Biochemist: Which surface does the binder cover? The target is a HemN C-terminal domain-containing protein from Crenobacter, and the binder is a nanobody.

Target sequence: MPYFVDTLIAGQQRPDEATRLRRQKFTLALLEALDECAVHGMPATLFINACTPYGLRPPDAERFLAELTGQGLIAACEGTLKITLAGQHQRAQLAAHLS

Starting nanobody: EVQLVESGGGVVQPGGSLRLSCAASGSIRGRLMTAWYRQAPGKQRELVALILSNGLTISADSVKGRFTISRVNAKDTVYLQMNSLRPEDTALYYCYMTQRRRGVVSGYWGQGTLVTVSS

Backbone model:
Amino acid sequence: MPYFVDTLIAGQQRPDEATRLRRQKFTLALLEALDECAVHGMPATLFINACTPYGLRPPDAERFLAELTGQGLIAACEGTLKITLAGQHQRAQLAAHLS
Amino acid sequence: EVQLVESGGGVVQPGGSLRLSCAASGSIRGRLMTAWYRQAPGKQRELVALILSNGLTISADSVKGRFTISRVNAKDTVYLQMNSLRPEDTALYYCYMTQRRRGVVSGYWGQGTLVTVSS
Repeated sequence: MPYFVDTLIAGQQRPDEATRLRRQKFTLALLEALDECAVHGMPATLFINACTPYGLRPPDAERFLAELTGQGLIAACEGTLKITLAGQHQRAQLAAHLS
Repeated sequence: EVQLVESGGGVVQPGGSLRLSCAASGSIRGRLMTAWYRQAPGKQRELVALILSNGLTISADSVKGRFTISRVNAKDTVYLQMNSLRPEDTALYYCYMTQRRRGVVSGYWGQGTLVTVSS
């Protein structure tokens, strides 16, 4: 299963370390946020709009969410994002790796 | 059992400011996020702002730049600073907090504090 580490390899050369690190930190931040909201979740529109100041425009944020959903790390139900069990495992691995 | 107590609501003129407080009864272990929601008459409860355990905050577009959620270190109190208030901000404001215990995330609601913005 291609996780984020391998996502950019599929169509292009391997990304540089700074780009990979930034993507890993962003993924960790999202999974940590959803872990804290697991019972209630978070509206997808809130997440998408919160990404703009960090340079991720809405279409890119939507693609990012679709990618995480396709990897089984998050689920979207009726506009609400929730972390999955696999997402919680990935969160823990990323937190340990990036500490 | 955790009880949340909101305070700071009241009547204010348009353009005015209020600061809401949310305090938990006793010390809360395993606290994750805290959020403010609001519900105007005849409308669904909506998220206004949240603060995560690491201090990161997210606000709804309708209040961005006017409302600031914050937490005082060493205390379990979360604040919502509301500036440049508008009549459409009139609502019952609720504090919501999550906590993880033994792998289970549970949420708790306060009873709400009324904010009225009237000319």

Structural biologist: A mostly helical patch, from about target A33 to Y54, with a loop in the middle. Numbering is sequential along each chain, rather than by an antibody scheme. Every structure and outcome here is computed, with no laboratory measurement behind it.

Biochemist: In the first round, is the binder improved by I58->V + V105->I?

Structural biologist: It appears so; predicted binding rises. In CDR2, the smaller V58 gives up target M42, keeps L46 and gains N49 and A50. Binder L50 now meets target L46, and binder S59 makes a backbone hydrogen bond to N49. In CDR3, I105 rests against target D35, which valine only grazes. CDR2 may sit closer to the helix, though either replacement could be responsible. This becomes the incumbent, the best design so far.

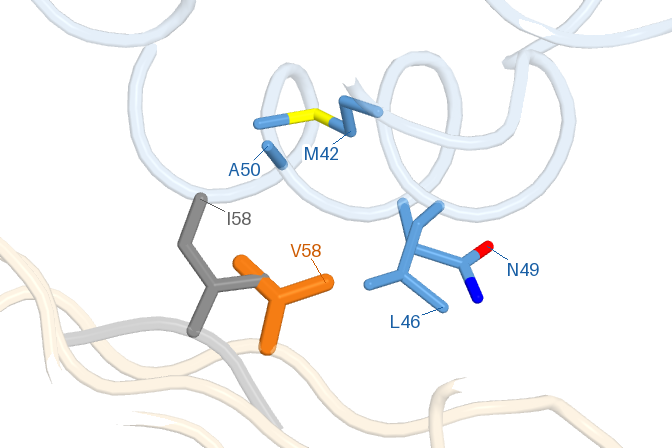
Binder I58->V beside target M42, L46, N49 and A50, with the old side chain gray, the new one orange and target residues blue. Each close-up shows one of several predicted models, with close polar atoms joined by dashes; some don't hold up in repeat predictions, and the text doesn't count them.

Biochemist: With L56->Q + V58->I, would the complex be more or less stable?

Structural biologist: Less stable, as modelled. Binder L56 lies against target P53, a good nonpolar match, whereas glutamine only brushes A50 and Y54. I58 trades target N49 for M42. Either change could account for the loss.

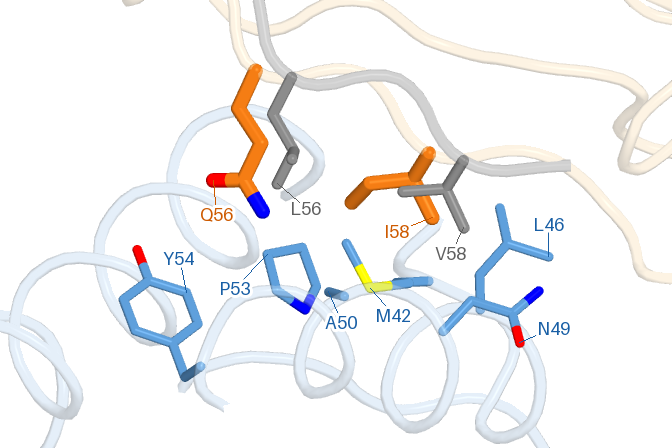
Binder V58->I + L56->Q with target M42, L46, N49, A50, P53 and Y54.

Biochemist: Is complex formation favoured or disfavoured by L32->P + L56->A?

Structural biologist: Disfavoured, the prediction says. In CDR1, proline loses the contact L32 has with target E36, and the short A56 meets target A50 instead of P53. Binder L52 and S53 also let go of E36, although I105 picks it up. The grip around that glutamate seems to loosen.

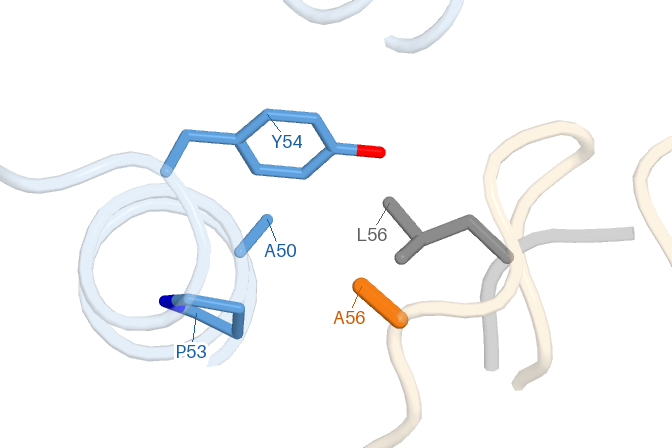
Binder L56->A near target A50, P53 and Y54.

Biochemist: What about M33->P + V58->I + T98->S? Worth it?

Structural biologist: Probably not; predicted binding falls steeply. In the incumbent, binder M33 lies against target E36 and C37, and T98 hydrogen-bonds to the E36 backbone. The variant has no reliable pose, so its contacts are unknown. Proline might distort the end of CDR1, but three things change together.

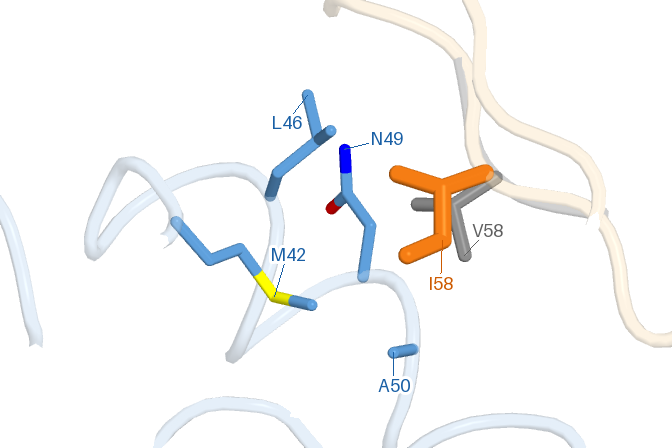
Binder V58->I, overlaid on the earlier pose, with target M42, L46, N49 and A50.

Biochemist: Sort N54->Y + L56->I + G107->S: stronger binder, weaker binder or no change?

Structural biologist: A much weaker binder in the prediction, with no trustworthy placement. Beforehand, binder N54 only skims target Y54, binder G107 skims V39, and L56 covers P53. Added bulk or altered branching could crowd those spots, but that is a guess.

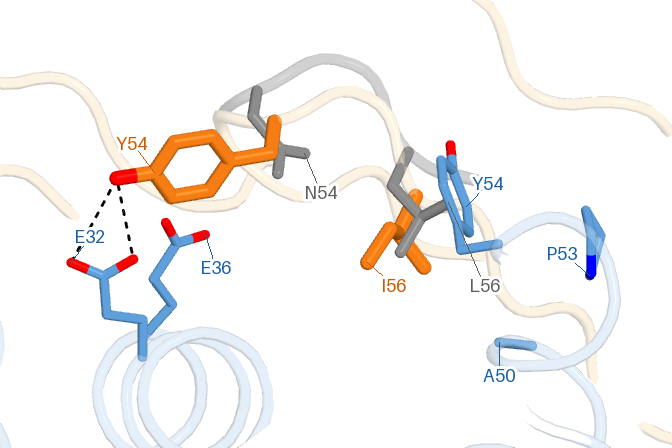
Binder L56->I + N54->Y with target E32, E36, A50, P53 and Y54.

Biochemist: Do L56->E + I105->T improve the binder?

Structural biologist: It appears not; modelled binding worsens. E56 hydrogen-bonds to target Y54, and T105 hydrogen-bonds to target D35 while touching A38. But position 56 leaves target P53, binder L50 leaves L46, and binder V58 and S59 both lose N49. The new polar bonds apparently fail to repay the lost fit along the helix.

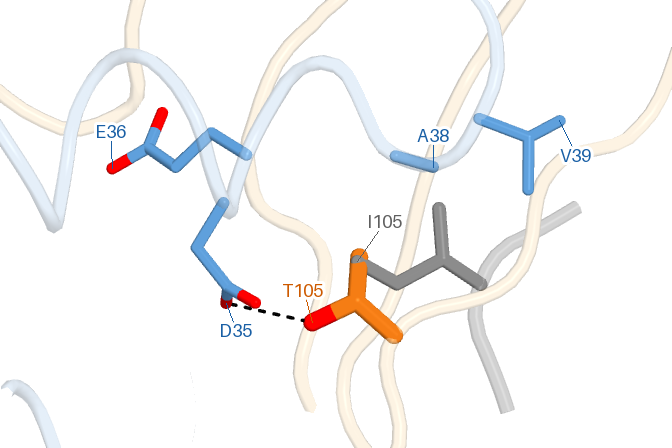
Binder I105->T beside target D35, E36, A38 and V39.

Biochemist: Would M33->P + L56->N make the complex more or less stable?

Structural biologist: Far less stable, by prediction, and no convincing pose emerges. The replacements remove the methionine against target E36 and C37 and the leucine against P53. Both variants with binder P33 fare very badly, which casts suspicion on proline without isolating it.

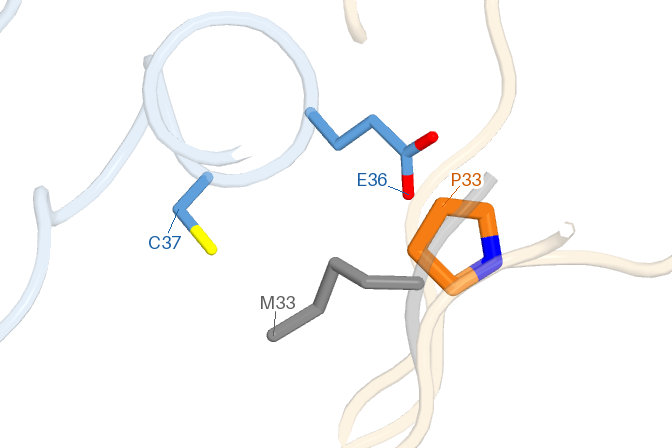
Binder M33->P, overlaid on the earlier pose, with target E36 and C37.

Biochemist: Do L52->H + L56->V favour or disfavour the complex?

Structural biologist: They are predicted to disfavour it strongly, leaving the docking uncertain. Binder L52 normally nestles against target A33 and E36. A polar ring may suit that spot poorly, and valine at 56 may be too short to reach target P53.

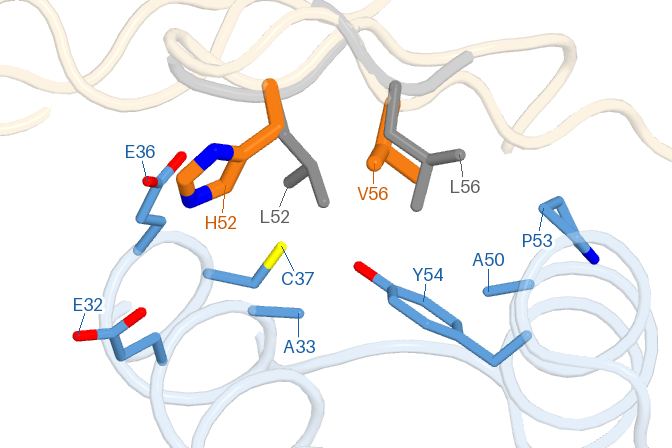
Binder L52->H + L56->V, overlaid on the earlier pose, with target E32, A33, E36, C37, A50, P53 and Y54.

Biochemist: Is L52->Y + I105->N worth having?

Structural biologist: Probably not; expected binding drops sharply, again without a dependable pose. Tyrosine is a large substitute for the leucine against target A33 and E36, and asparagine takes away the nonpolar side chain on D35. Both rings tried at binder 52 accompany big losses, so space there may be limited.

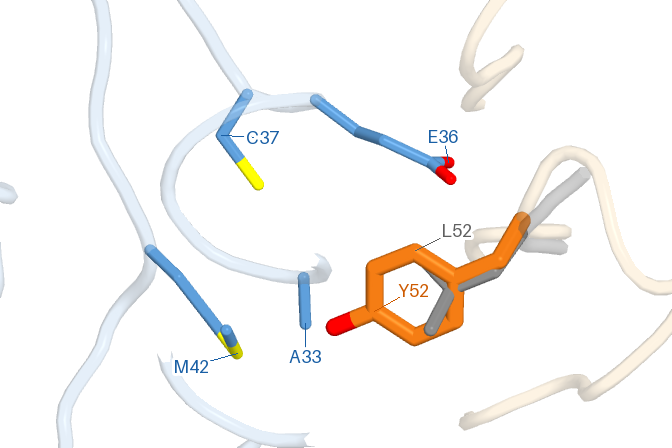
Binder L52->Y near target A33, E36, C37 and M42.

Biochemist: Where does S53->R + N54->Q fall: stronger, weaker or unchanged?

Structural biologist: Much weaker, as computed. Binder R53 keeps the backbone hydrogen bond to target E36 and swaps serine's side-chain bond for a salt bridge, while Q54 loses its light touch on target Y54. Binder L50 comes off target L46, and V58 and S59 come off N49. Accommodating the longer side chains may displace CDR2, outweighing the charge pair.

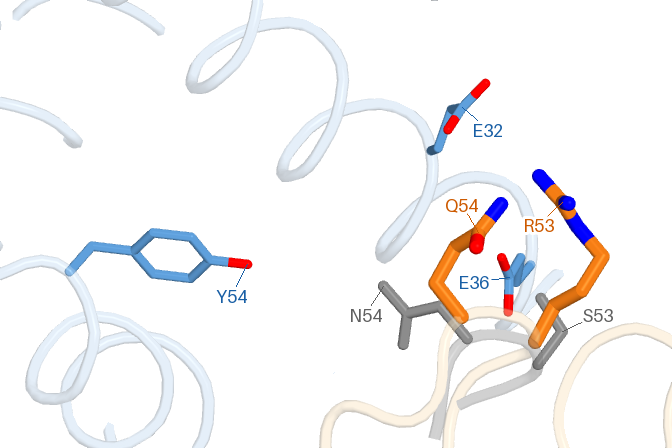
Binder S53->R + N54->Q with target E32, E36 and Y54.

Biochemist: Is the binder improved by R29->E + T57->P?

Structural biologist: It appears so; predicted binding increases. Neither position, in CDR1 and CDR2 respectively, holds a steady target contact before or after. Binder I105 shifts from target D35 to E36 and V39. Proline might stiffen CDR2, but the contacts don't really explain the gain. This is the new incumbent.

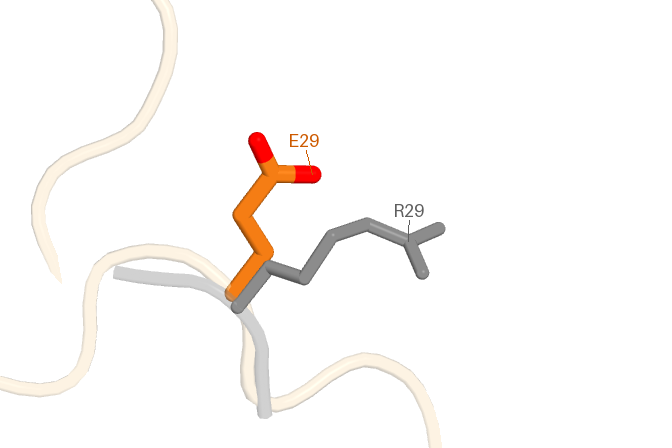
Binder R29->E, with no target residue near enough to draw.

Biochemist: More or less stable with L32->R + L50->I + V58->I?

Structural biologist: Less stable, in the model. R32 still lies against target E36, with no salt bridge appearing. I50 keeps target L46, and I58 keeps L46, N49 and A50. Binder Y96 even gains a hydrogen bond to target H40, so the contacts leave the decline unexplained.

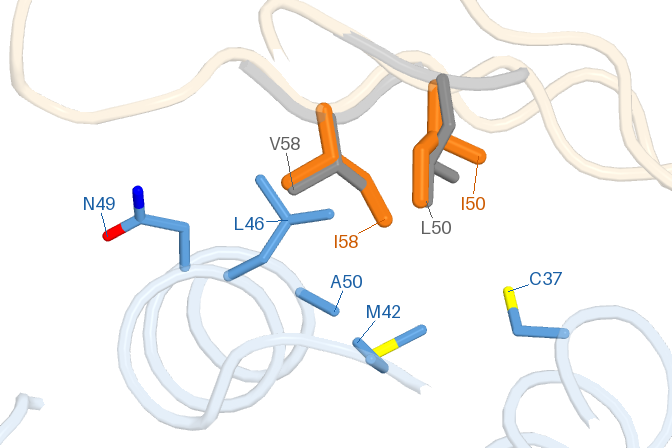
Binder V58->I + L50->I with target C37, M42, L46, N49 and A50.

Biochemist: Is complex formation favoured or disfavoured by I28->T + Y96->F + V104->T?

Structural biologist: Favoured, according to the prediction. Binder Y96 touches target H40, whereas F96 touches both H40 and V39, and binder T98 now reaches V39 too. Dropping the hydroxyl plausibly suits that nonpolar valine. Positions 28 and 104 have no lasting target contact either way, but could contribute indirectly. All three carry forward into the incumbent.

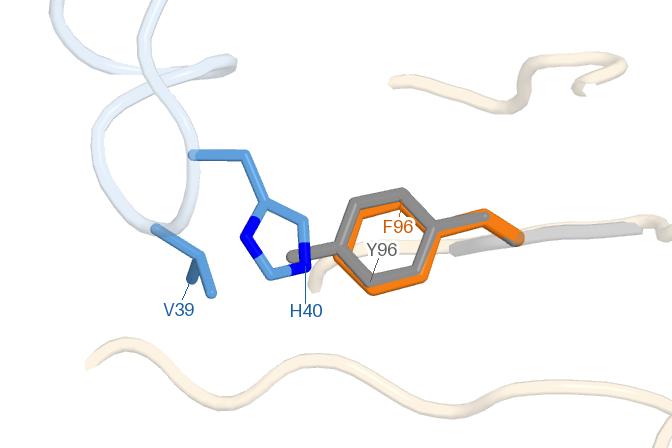
Binder Y96->F beside target V39 and H40.

Biochemist: And L32->S + S53->N, is that worth it?

Structural biologist: Not for binding; essentially no change is expected, so the incumbent stays. Binder S32 still touches target E36. N53 loses the side-chain hydrogen bond to E36 but keeps the backbone one. That suggests neither the leucine's bulk nor the serine's hydroxyl is essential.

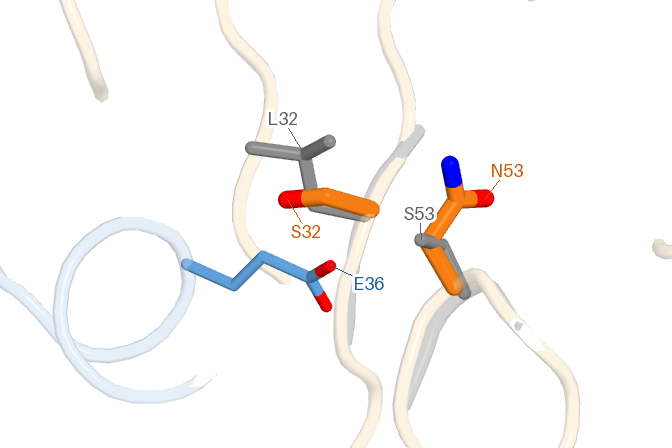
Binder S53->N + L32->S around target E36.

Biochemist: Which bin for T28->I + V58->I + F96->Y: stronger, weaker or no change?

Structural biologist: Weaker, as predicted. Position 28 stays clear of the target, and I58 has the same partners as valine. With tyrosine restored, binder 96 and T98 both lose target V39. That fits a preference for phenylalanine, though isoleucine at 58 also recurs in losing variants.

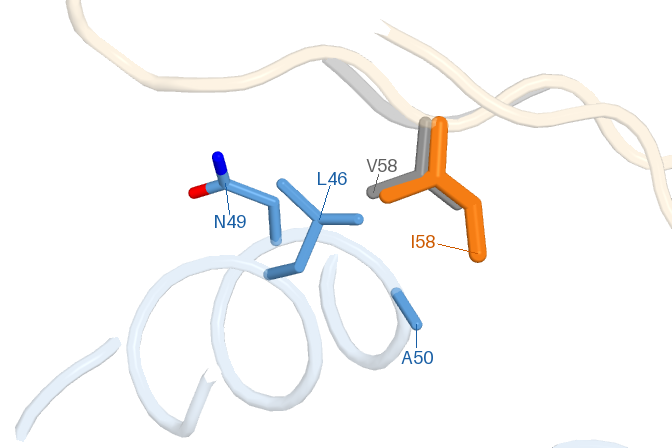
Binder V58->I with target L46, N49 and A50.

Biochemist: Do L50->V + S53->D + G107->N make a better binder?

Structural biologist: It appears not; computed binding worsens greatly, and no pose is credible. Valine shortens the side chain meeting target L46, aspartate puts a negative charge where serine bonds to target E36, and asparagine adds bulk near V39. Charge repulsion is plausible, but the three cannot be separated.

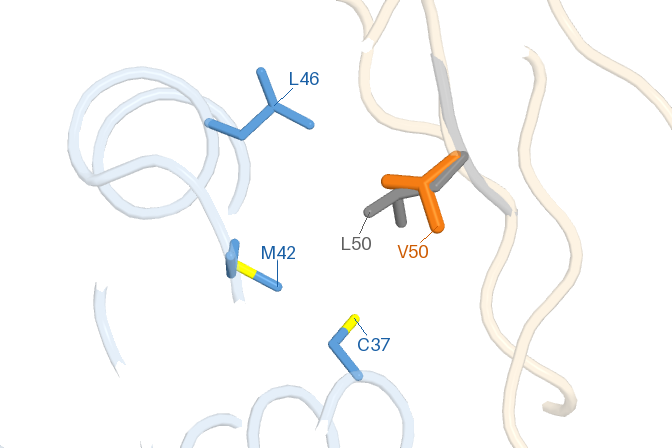
Binder L50->V, overlaid on the earlier pose, with target C37, M42 and L46.

Biochemist: Which design comes out best overall?

Structural biologist: The one carrying I28->T + R29->E + T57->P + I58->V + Y96->F + V104->T + V105->I. It is predicted to bind far better than the start, with a confidently modelled interface.

Final nanobody: EVQLVESGGGVVQPGGSLRLSCAASGSTEGRLMTAWYRQAPGKQRELVALILSNGLPVSADSVKGRFTISRVNAKDTVYLQMNSLRPEDTALYYCFMTQRRRGTISGYWGQGTLVTVSS

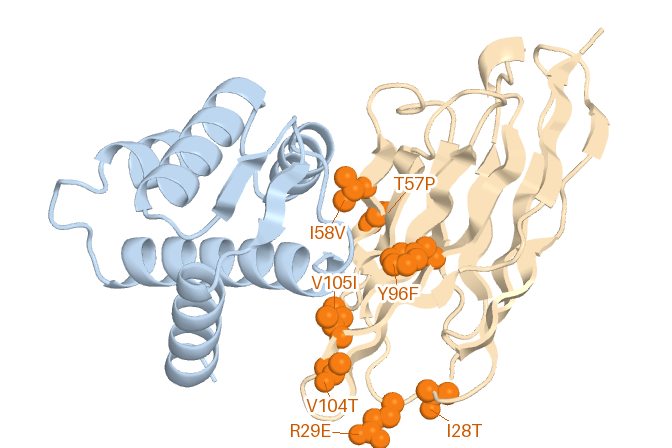
The whole final complex, target pale blue and binder pale orange, with side chains that differ from the start as orange spheres.

Biochemist: So what does this target want from a binder?

Structural biologist: The predictions favour surrounding target E36, with binder L32, M33, L52 and I105 against it and hydrogen bonds from S53 and T98. Binder R100 pairs with target D35. Along the helix from target L46 to P53, they favour aliphatic side chains: binder L47, L50, L56 and the compact V58, with S59 and D61 bonding to target N49. The loop at target V39 and H40 suits nonpolar partners, namely binder F96, I105 and W109.

They argue against proline at binder 32 or 33, rings at 52, charges at 53, isoleucine at 58 and replacing L56 or G107. Each of these comes bundled with other replacements, so individual blame is uncertain. An extra hydrogen bond or salt bridge does not pay here when the modelled fit along the helix is lost.